User: The target is bacterial 3-demethylubiquinone-9 3-methyltransferase: MTFAVTTHLNFRGQARAALDFYQHVFGGEQTVMTYGAMGQAQLAGSPDHVIWGQVAAQDGFRIMAFDVQAGHDHDAGTNAFYVSLRGTSADAVRQRWEALAEGAAILQPIGPSAWSPLYGMLADKFGITWIVDVDPRS

The starting binder is: MTAEERRELAEILNKLVARGEKVYEALDKVEKRIERLRASGNEPSEELLEAQRILEKTKKRLQKAMLKVKKEYMSN

A model of the two together, with the target as the first chain:
């Protein structure tokens, strides 16, 4: 294996709360390194802000997050990209959807679509937009 | 790496981070005391300056340890 690609989310002080939420949704292990613990508190708006954090679960789910440095702009954008969650079990996918939907804006309710037996789209409570579906080859 | 080994590395990393946060808090307090002393026209004692030097070394050692454990955790 010569490289890996991982979603790395950017926040303005909410990275720990977002990682707590994704650990709630997906399970697995959370690790968080703060600007204070790394001796770089002068770079952050708070020593408790996250310089690097991750949730990783045994089923392959992995997401990283950090908080912007003090004085740097943060722009979450609107529609440059979305995160695709695709599973092989309709029950497991629906369960993850229900947890992700807590506090979310539903853009497309989960259900059958012309292209997938289970499809949905939401913007979660941290502003991350998810496209969720079942792999038709399951 | 097994799932149990991965959980152990994550736990070790999180414990090192918690210790780093405590060292940051102590160093911040020491630095602020030195600043207040100098603003009042006083010099900090040699004992206070030595405590600052020790805390700075501890901070650097914890940072190195955190990065090494993170590397191990991420390599698998």
């Amino acid at each position: 294996m010569t490289f890996a690609v991982t979603t790395h989310l950017n926040f303005r002080g909410q990275a720990r709360a977002a990682l707590d939420f994704y650990q709630h949704v997906f399970g697995g292990e959370q690790t968080v390194m703060t600007y204070g613990a790394m001796g770089q508190a002068q770079l952050a708006g708070s020593p408790d802000h996250v310089i690097w954090g991750q949730v990783a679960a045994q089923d392959g789910f992995r997401i990283m997050a950090f908080d912007v440095q003090a004085g740097h702009d943060h722009d979450a954008g609107t529609n440059a990209f979305y995160v695709s969650l695709r599973g092989t079990s309709a029950d497991a996918v629906r369960q993850r959807w229900e947890a992700l939907a807590e506090g979310a804006a539903i853009l497309q309710p989960i259900g059958p679509s012309a292209w997938s037996p289970l499809y949905g789209m939401l913007a979660d409570k941290f502003g991350i937009t998810w496209i969720v579906d079942v792999d038709p080859r399951s | 790496m097994t799932a149990e080994e991965r959980r152990e590395l994550a736990e070790i990393l999180n414990k090192l981070v918690a210790r780093g946060e405590k060292v940051y808090e102590a160093l911040d307090k020491v630095e602020k005391r030195i600043e207040r002393l100098r603003a009042s026209g006083n010099e900090p004692s040699e004992e206070l300056l030595e405590a600052q030097r020790i805390l700075e070394k501890t901070k650097k050692r914890l940072q190195k340890a955190m990065l090494k454990v993170k590397k191990e955790y991420m390599s698998n």

All structures and binding effects here are computed, not measured, and may be mistaken.

Does the binder bind the target better with L13I?

Model: No, it is predicted to bind far worse. L13, in the binder's first helix, rests against the target's strand residues T31 and M33. With isoleucine, the model finds no reliable binding arrangement. Branching next to the backbone may spoil the fit.

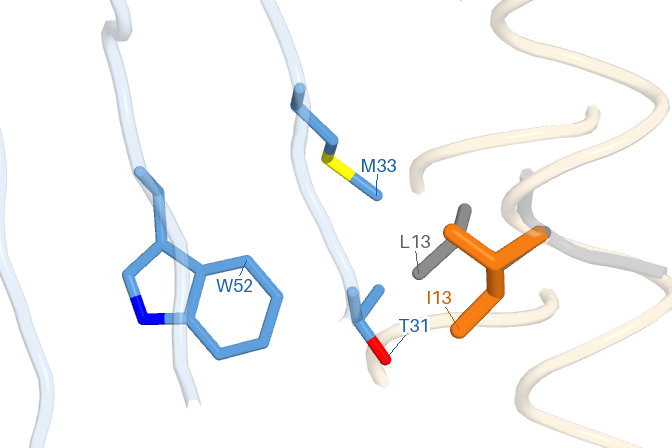
L13I near target T31, M33 and W52, with the old side chain gray, the new one orange and target residues blue. Throughout, dashed lines are the polar contacts of just the one model drawn; the text goes by what most predictions agree on, which may be fewer bonds.

User: I'd welcome your opinion on whether L13F pushes affinity up or down.

Model: Down, by the prediction. Phenylalanine keeps the target's T31 and M33 and also reaches W52. However, binder M66 loses touch with target M38, and binder Y73 loses its hydrogen bond to target Q54. The larger ring may nudge the second helix out of place.

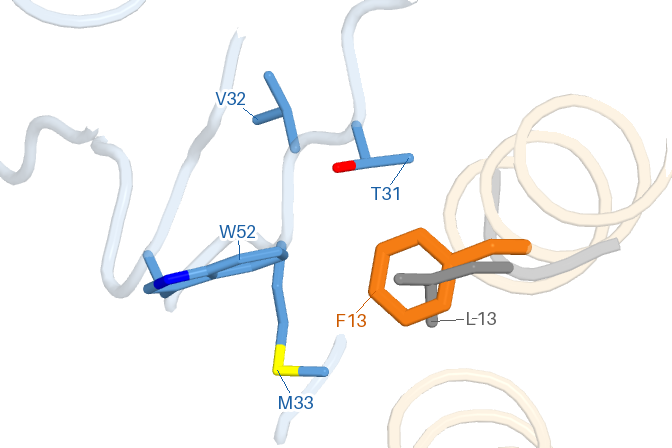
L13F with target T31, V32, M33 and W52.

User: Would Q63L hurt how this binder sticks to the target?

Model: Yes, it's predicted to hurt badly. Q63, in the second helix, lies against target M38 and hydrogen-bonds to its backbone. Leucine cannot make that bond, and its shape may fit poorly. The variant has no dependable placement, so the cause is uncertain.

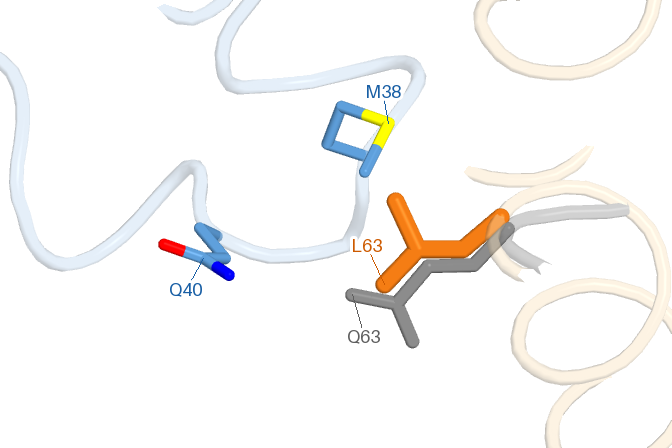
Q63L laid onto the earlier design's pose, with target M38 and Q40.

User: Is binding better with L13H and M74F together?

Model: No, far worse in the model, which cannot dock this variant convincingly. Histidine puts a polar ring where leucine meets target T31 and M33. Phenylalanine puts a rigid ring where flexible M74 meets target W52 and M64. Either could be responsible.

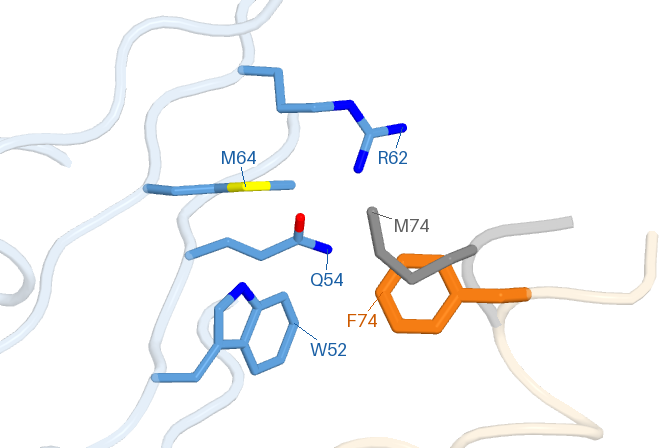
M74F with target W52, Q54, R62 and M64.

User: Do G20Q and L67Q push affinity up or down?

Model: Sharply down, the prediction says, with no trustworthy complex. Binder G20 just grazes target G36 and A37, so there may be little room for a side chain. L67Q makes a hydrophobic partner of target M38 polar. Their effects cannot be separated.

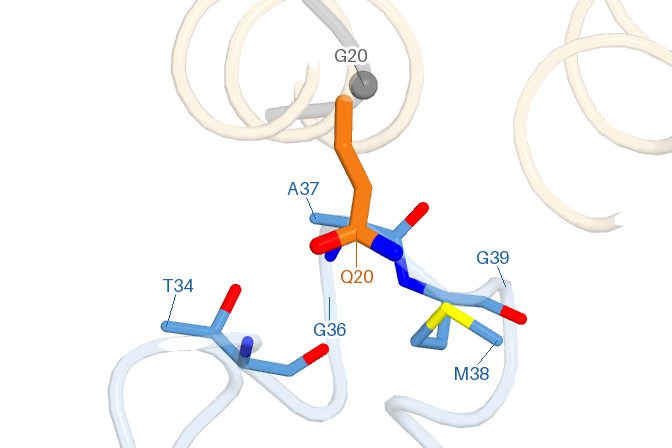
G20Q laid onto the earlier design's pose, with target T34, G36, A37, M38 and G39.

User: Would A10V with Y24N hurt binding?

Model: Yes, a large loss is predicted, and the binder's placement becomes uncertain. A10 sits against target E29, where valine might be crowded. Y24 covers target G36, A41 and P47, a surface that small, polar asparagine is unlikely to span. Either or both may be to blame.

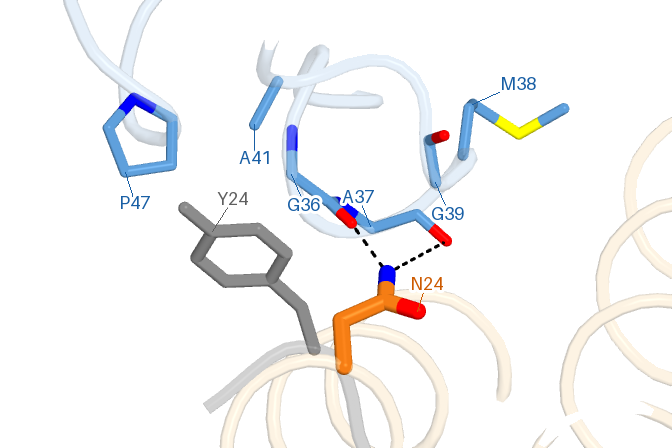
Y24N with target G36, A37, M38, G39, A41 and P47.

User: Does the binder bind better with K59Q?

Model: Yes, far better by the prediction, and this becomes the working design. Both side chains lie against target G39 from the second helix, while binder N14 loses its hydrogen bond to the backbone of target V32. The contacts don't explain the gain, though a neutral amide may suit this spot better than a positive charge.

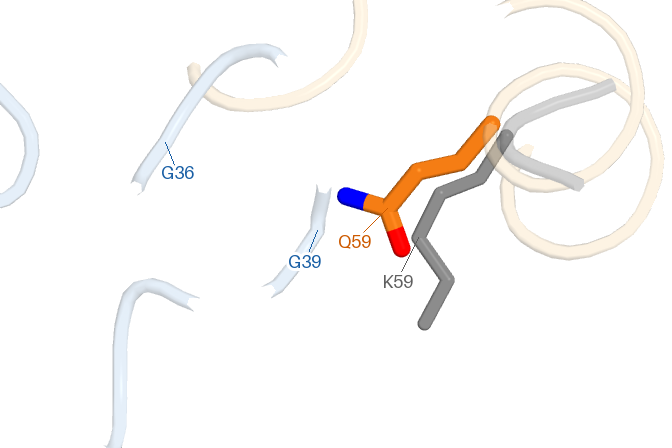
K59Q with target G36 and G39.

User: On that background, what's your opinion of E21M with K70F: affinity up or down?

Model: Down, as modelled. Binder E21 forms a salt bridge with target R16 and a hydrogen bond with T34. Methionine gives up both, lying against G36, A37, P47 and D48 instead. F70 touches target M33 and W52, as lysine does. Although binder N14 regains its bond to V32, the lost polar contacts may cost more. K70F could also contribute.

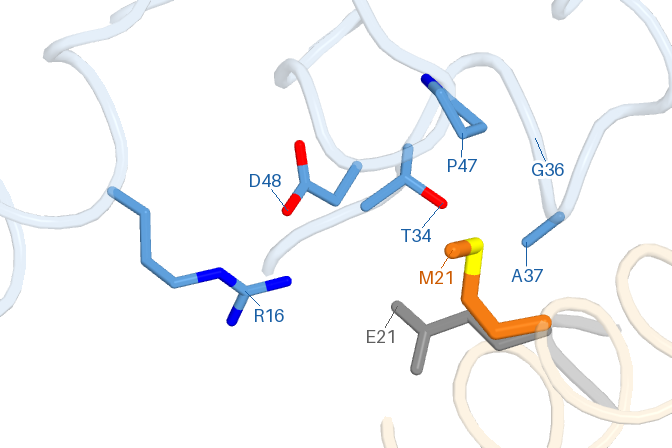
E21M with target R16, T34, G36, A37, P47 and D48.

User: Would Y24E with M74R hurt?

Model: Yes, it's predicted to hurt severely, leaving no credible bound structure. Charges replace both the ring covering target G36, A41 and P47 and the methionine against target W52 and Q54. Burying either charge could be costly, but neither mutation is tested alone.

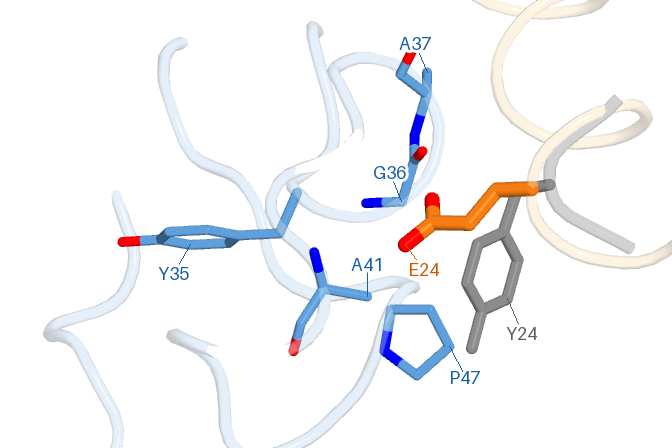
Y24E laid onto the earlier design's pose, with target Y35, G36, A37, A41 and P47.

User: Is the target bound better with E21D and Q63V?

Model: Yes, better in the prediction, and both join K59Q in the working design. The shorter D21 keeps the hydrogen bond to target T34 but gives up R16 and A37. V63 stays against target M38 without the backbone bond, and binder N14 recovers its bond to target V32.

Neither mutation can take sole credit. Still, the bond from position 63 is evidently dispensable here, which suggests that leucine's earlier trouble involves shape, though the background differs.

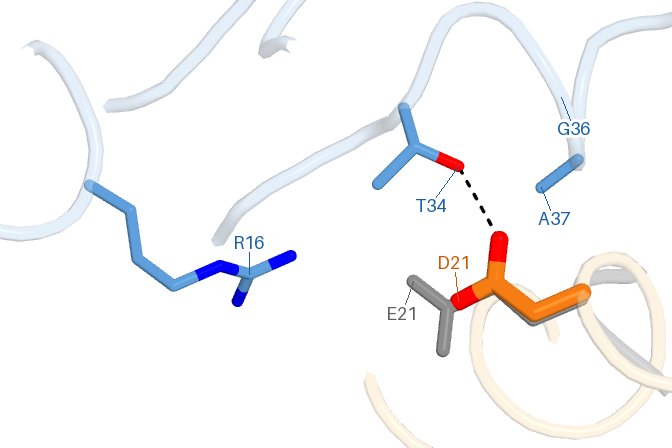
E21D with target R16, T34, G36 and A37.

User: Do K15R and K70R move affinity up or down?

Model: Neither direction, the model suggests. Binder position 15 makes no lasting contact with the target either way. K70 now leans on target W52, and arginine adds M33 without evident benefit. Both swaps keep a long, positively charged side chain. The working design is unchanged.

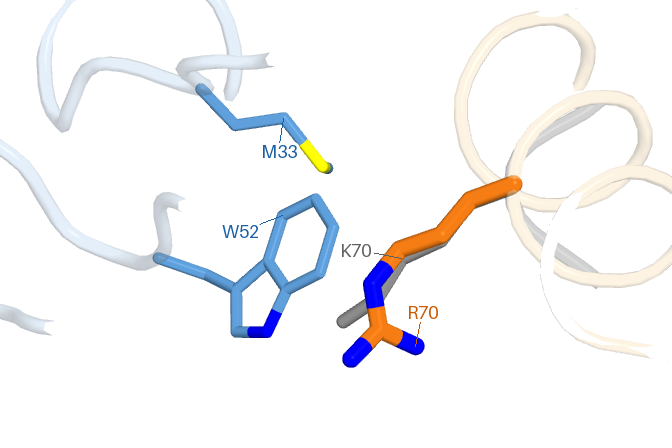
K70R with target M33 and W52.

User: Would K70R paired with K71H hurt?

Model: Yes, it's predicted to hurt. R70 again reaches target M33 and W52, while position 71 stays clear of the target. Binder R7 gains a salt bridge to target E29, but binder N14 loses its bond to V32 and binder M74 loses contact with Q54. These shifts may matter, though their cause is unclear.

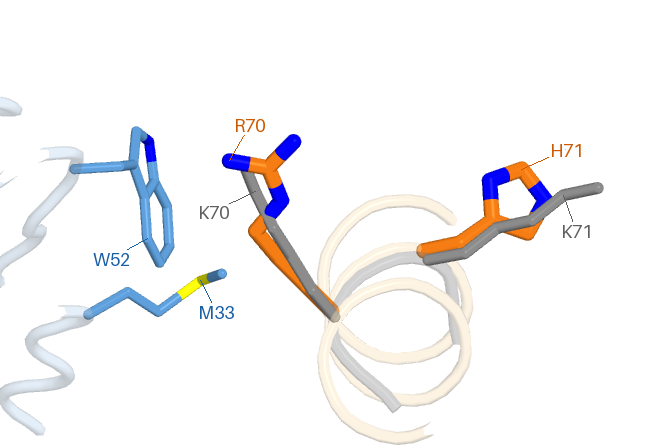
K70R and K71H with target M33 and W52.

User: Does D21A make the binder bind better?

Model: No, predicted binding is worse. Aspartate hydrogen-bonds to target T34, whereas alanine only brushes A37. This single mutation suggests that the bond matters, consistent with the earlier methionine variant, which also lacks it.

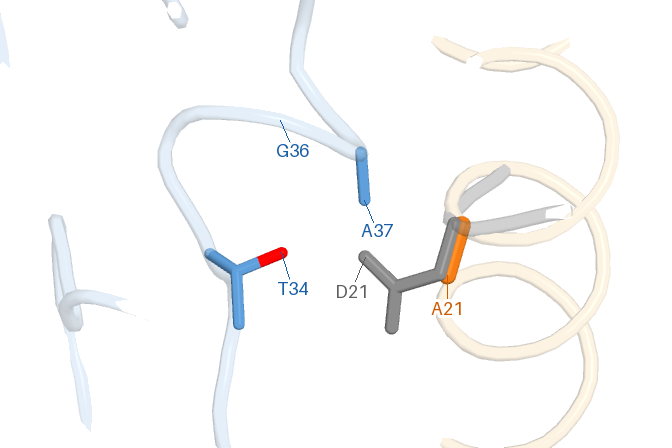
D21A with target T34, G36 and A37.

User: And K71H alone: up or down?

Model: Neither, it seems from the prediction. Neither side chain engages the target, although binder Y73 loses contact with target T31. K71H therefore does not by itself account for the decline seen with K70R, which may depend on the combination.

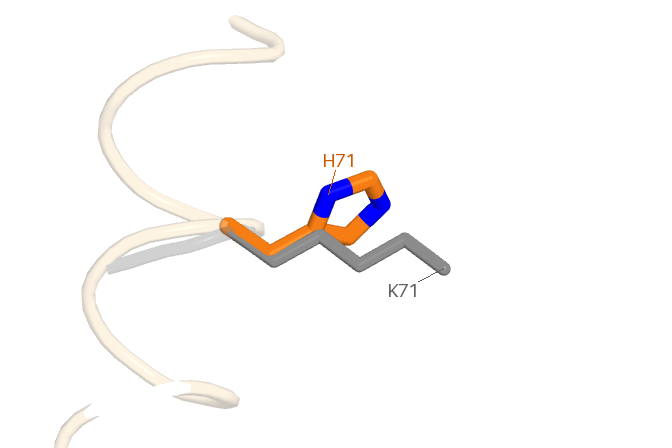
K71H, with no target residue close enough to draw.

User: Would E56R hurt binding?

Model: No, the model expects no real effect. This second-helix position has no persistent contact with the target before or after, which probably explains why even a charge reversal is tolerated.

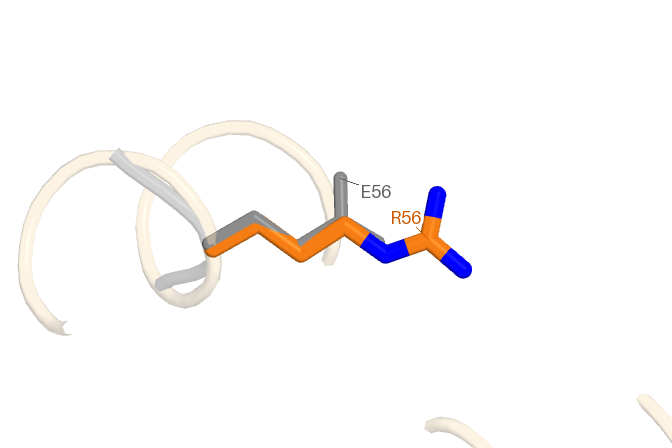
E56R, with no target residue near enough to show.

User: Is binding better with E46A?

Model: No, it is predicted to be about the same. Binder E46 lies in the second helix, away from the interface, so trimming it to alanine neither removes nor adds a target contact.

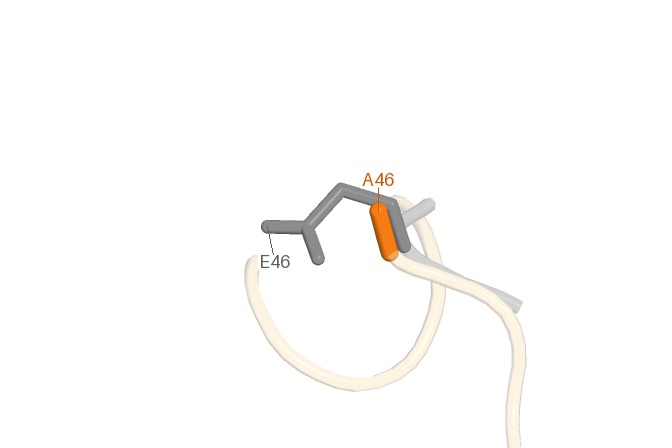
E46A, with no target residue within drawing range.

User: Does A39G push affinity up or down?

Model: Neither direction, as computed. Glycine can loosen a helix, but this position in the binder's first helix is off the interface with either residue, and no cost is apparent.

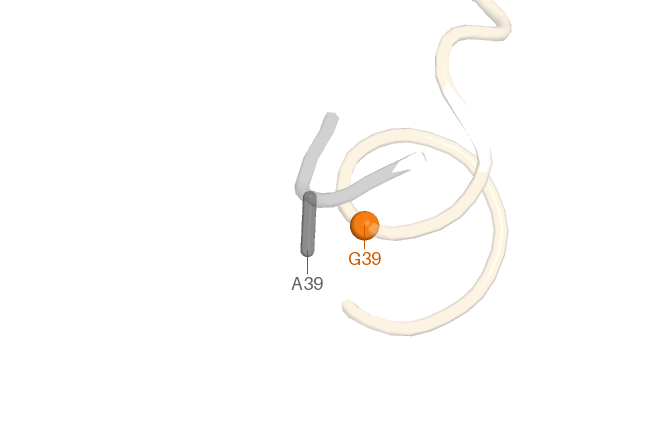
A39G, with no target residue close enough to include.

User: Which design comes out best overall, and what does this target want from a binder?

Model: The best carries E21D, K59Q and Q63V. It is predicted to bind far better than the start, with a confidently modelled interface. Its sequence is: MTAEERRELAEILNKLVARGDKVYEALDKVEKRIERLRASGNEPSEELLEAQRILEKTQKRLVKAMLKVKKEYMSN

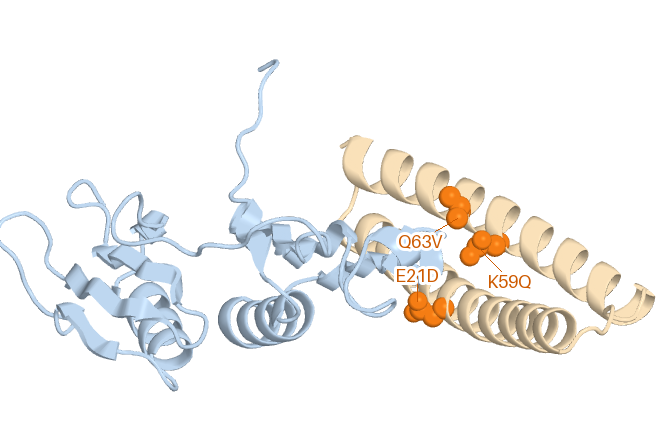
The final complex, with the target pale blue, the binder pale orange and the side chains that differ from the start as orange spheres.

The predictions favor a close fit along the target's strand around T31 and the helix carrying M38. In the binder's first helix, they favor leucine at 13 against T31 and M33, and a hydrogen-bonding side chain such as aspartate at 21 for T34. Binder N14 bonds to the backbone of Q30 and V32, and V17 lies against V32 and M33, though neither is varied.

In the second helix, neutral glutamine at 59, beside target G39, gives the clearest predicted gain. Valine at 63, favored together with D21, joins M66 and L67 in a hydrophobic patch around target M38. Binder K70 and M74 meet target W52, and Y73 hydrogen-bonds to Q54.

The predictions argue against isoleucine or phenylalanine at 13, leucine at 63 and alanine at 21. They also favor keeping small residues at 10 and 20, tyrosine at 24 and hydrophobic side chains at 67 and 74, though that evidence comes only from paired mutations. Changes away from the interface bring no predicted gain, and extra contacts alone do not ensure one.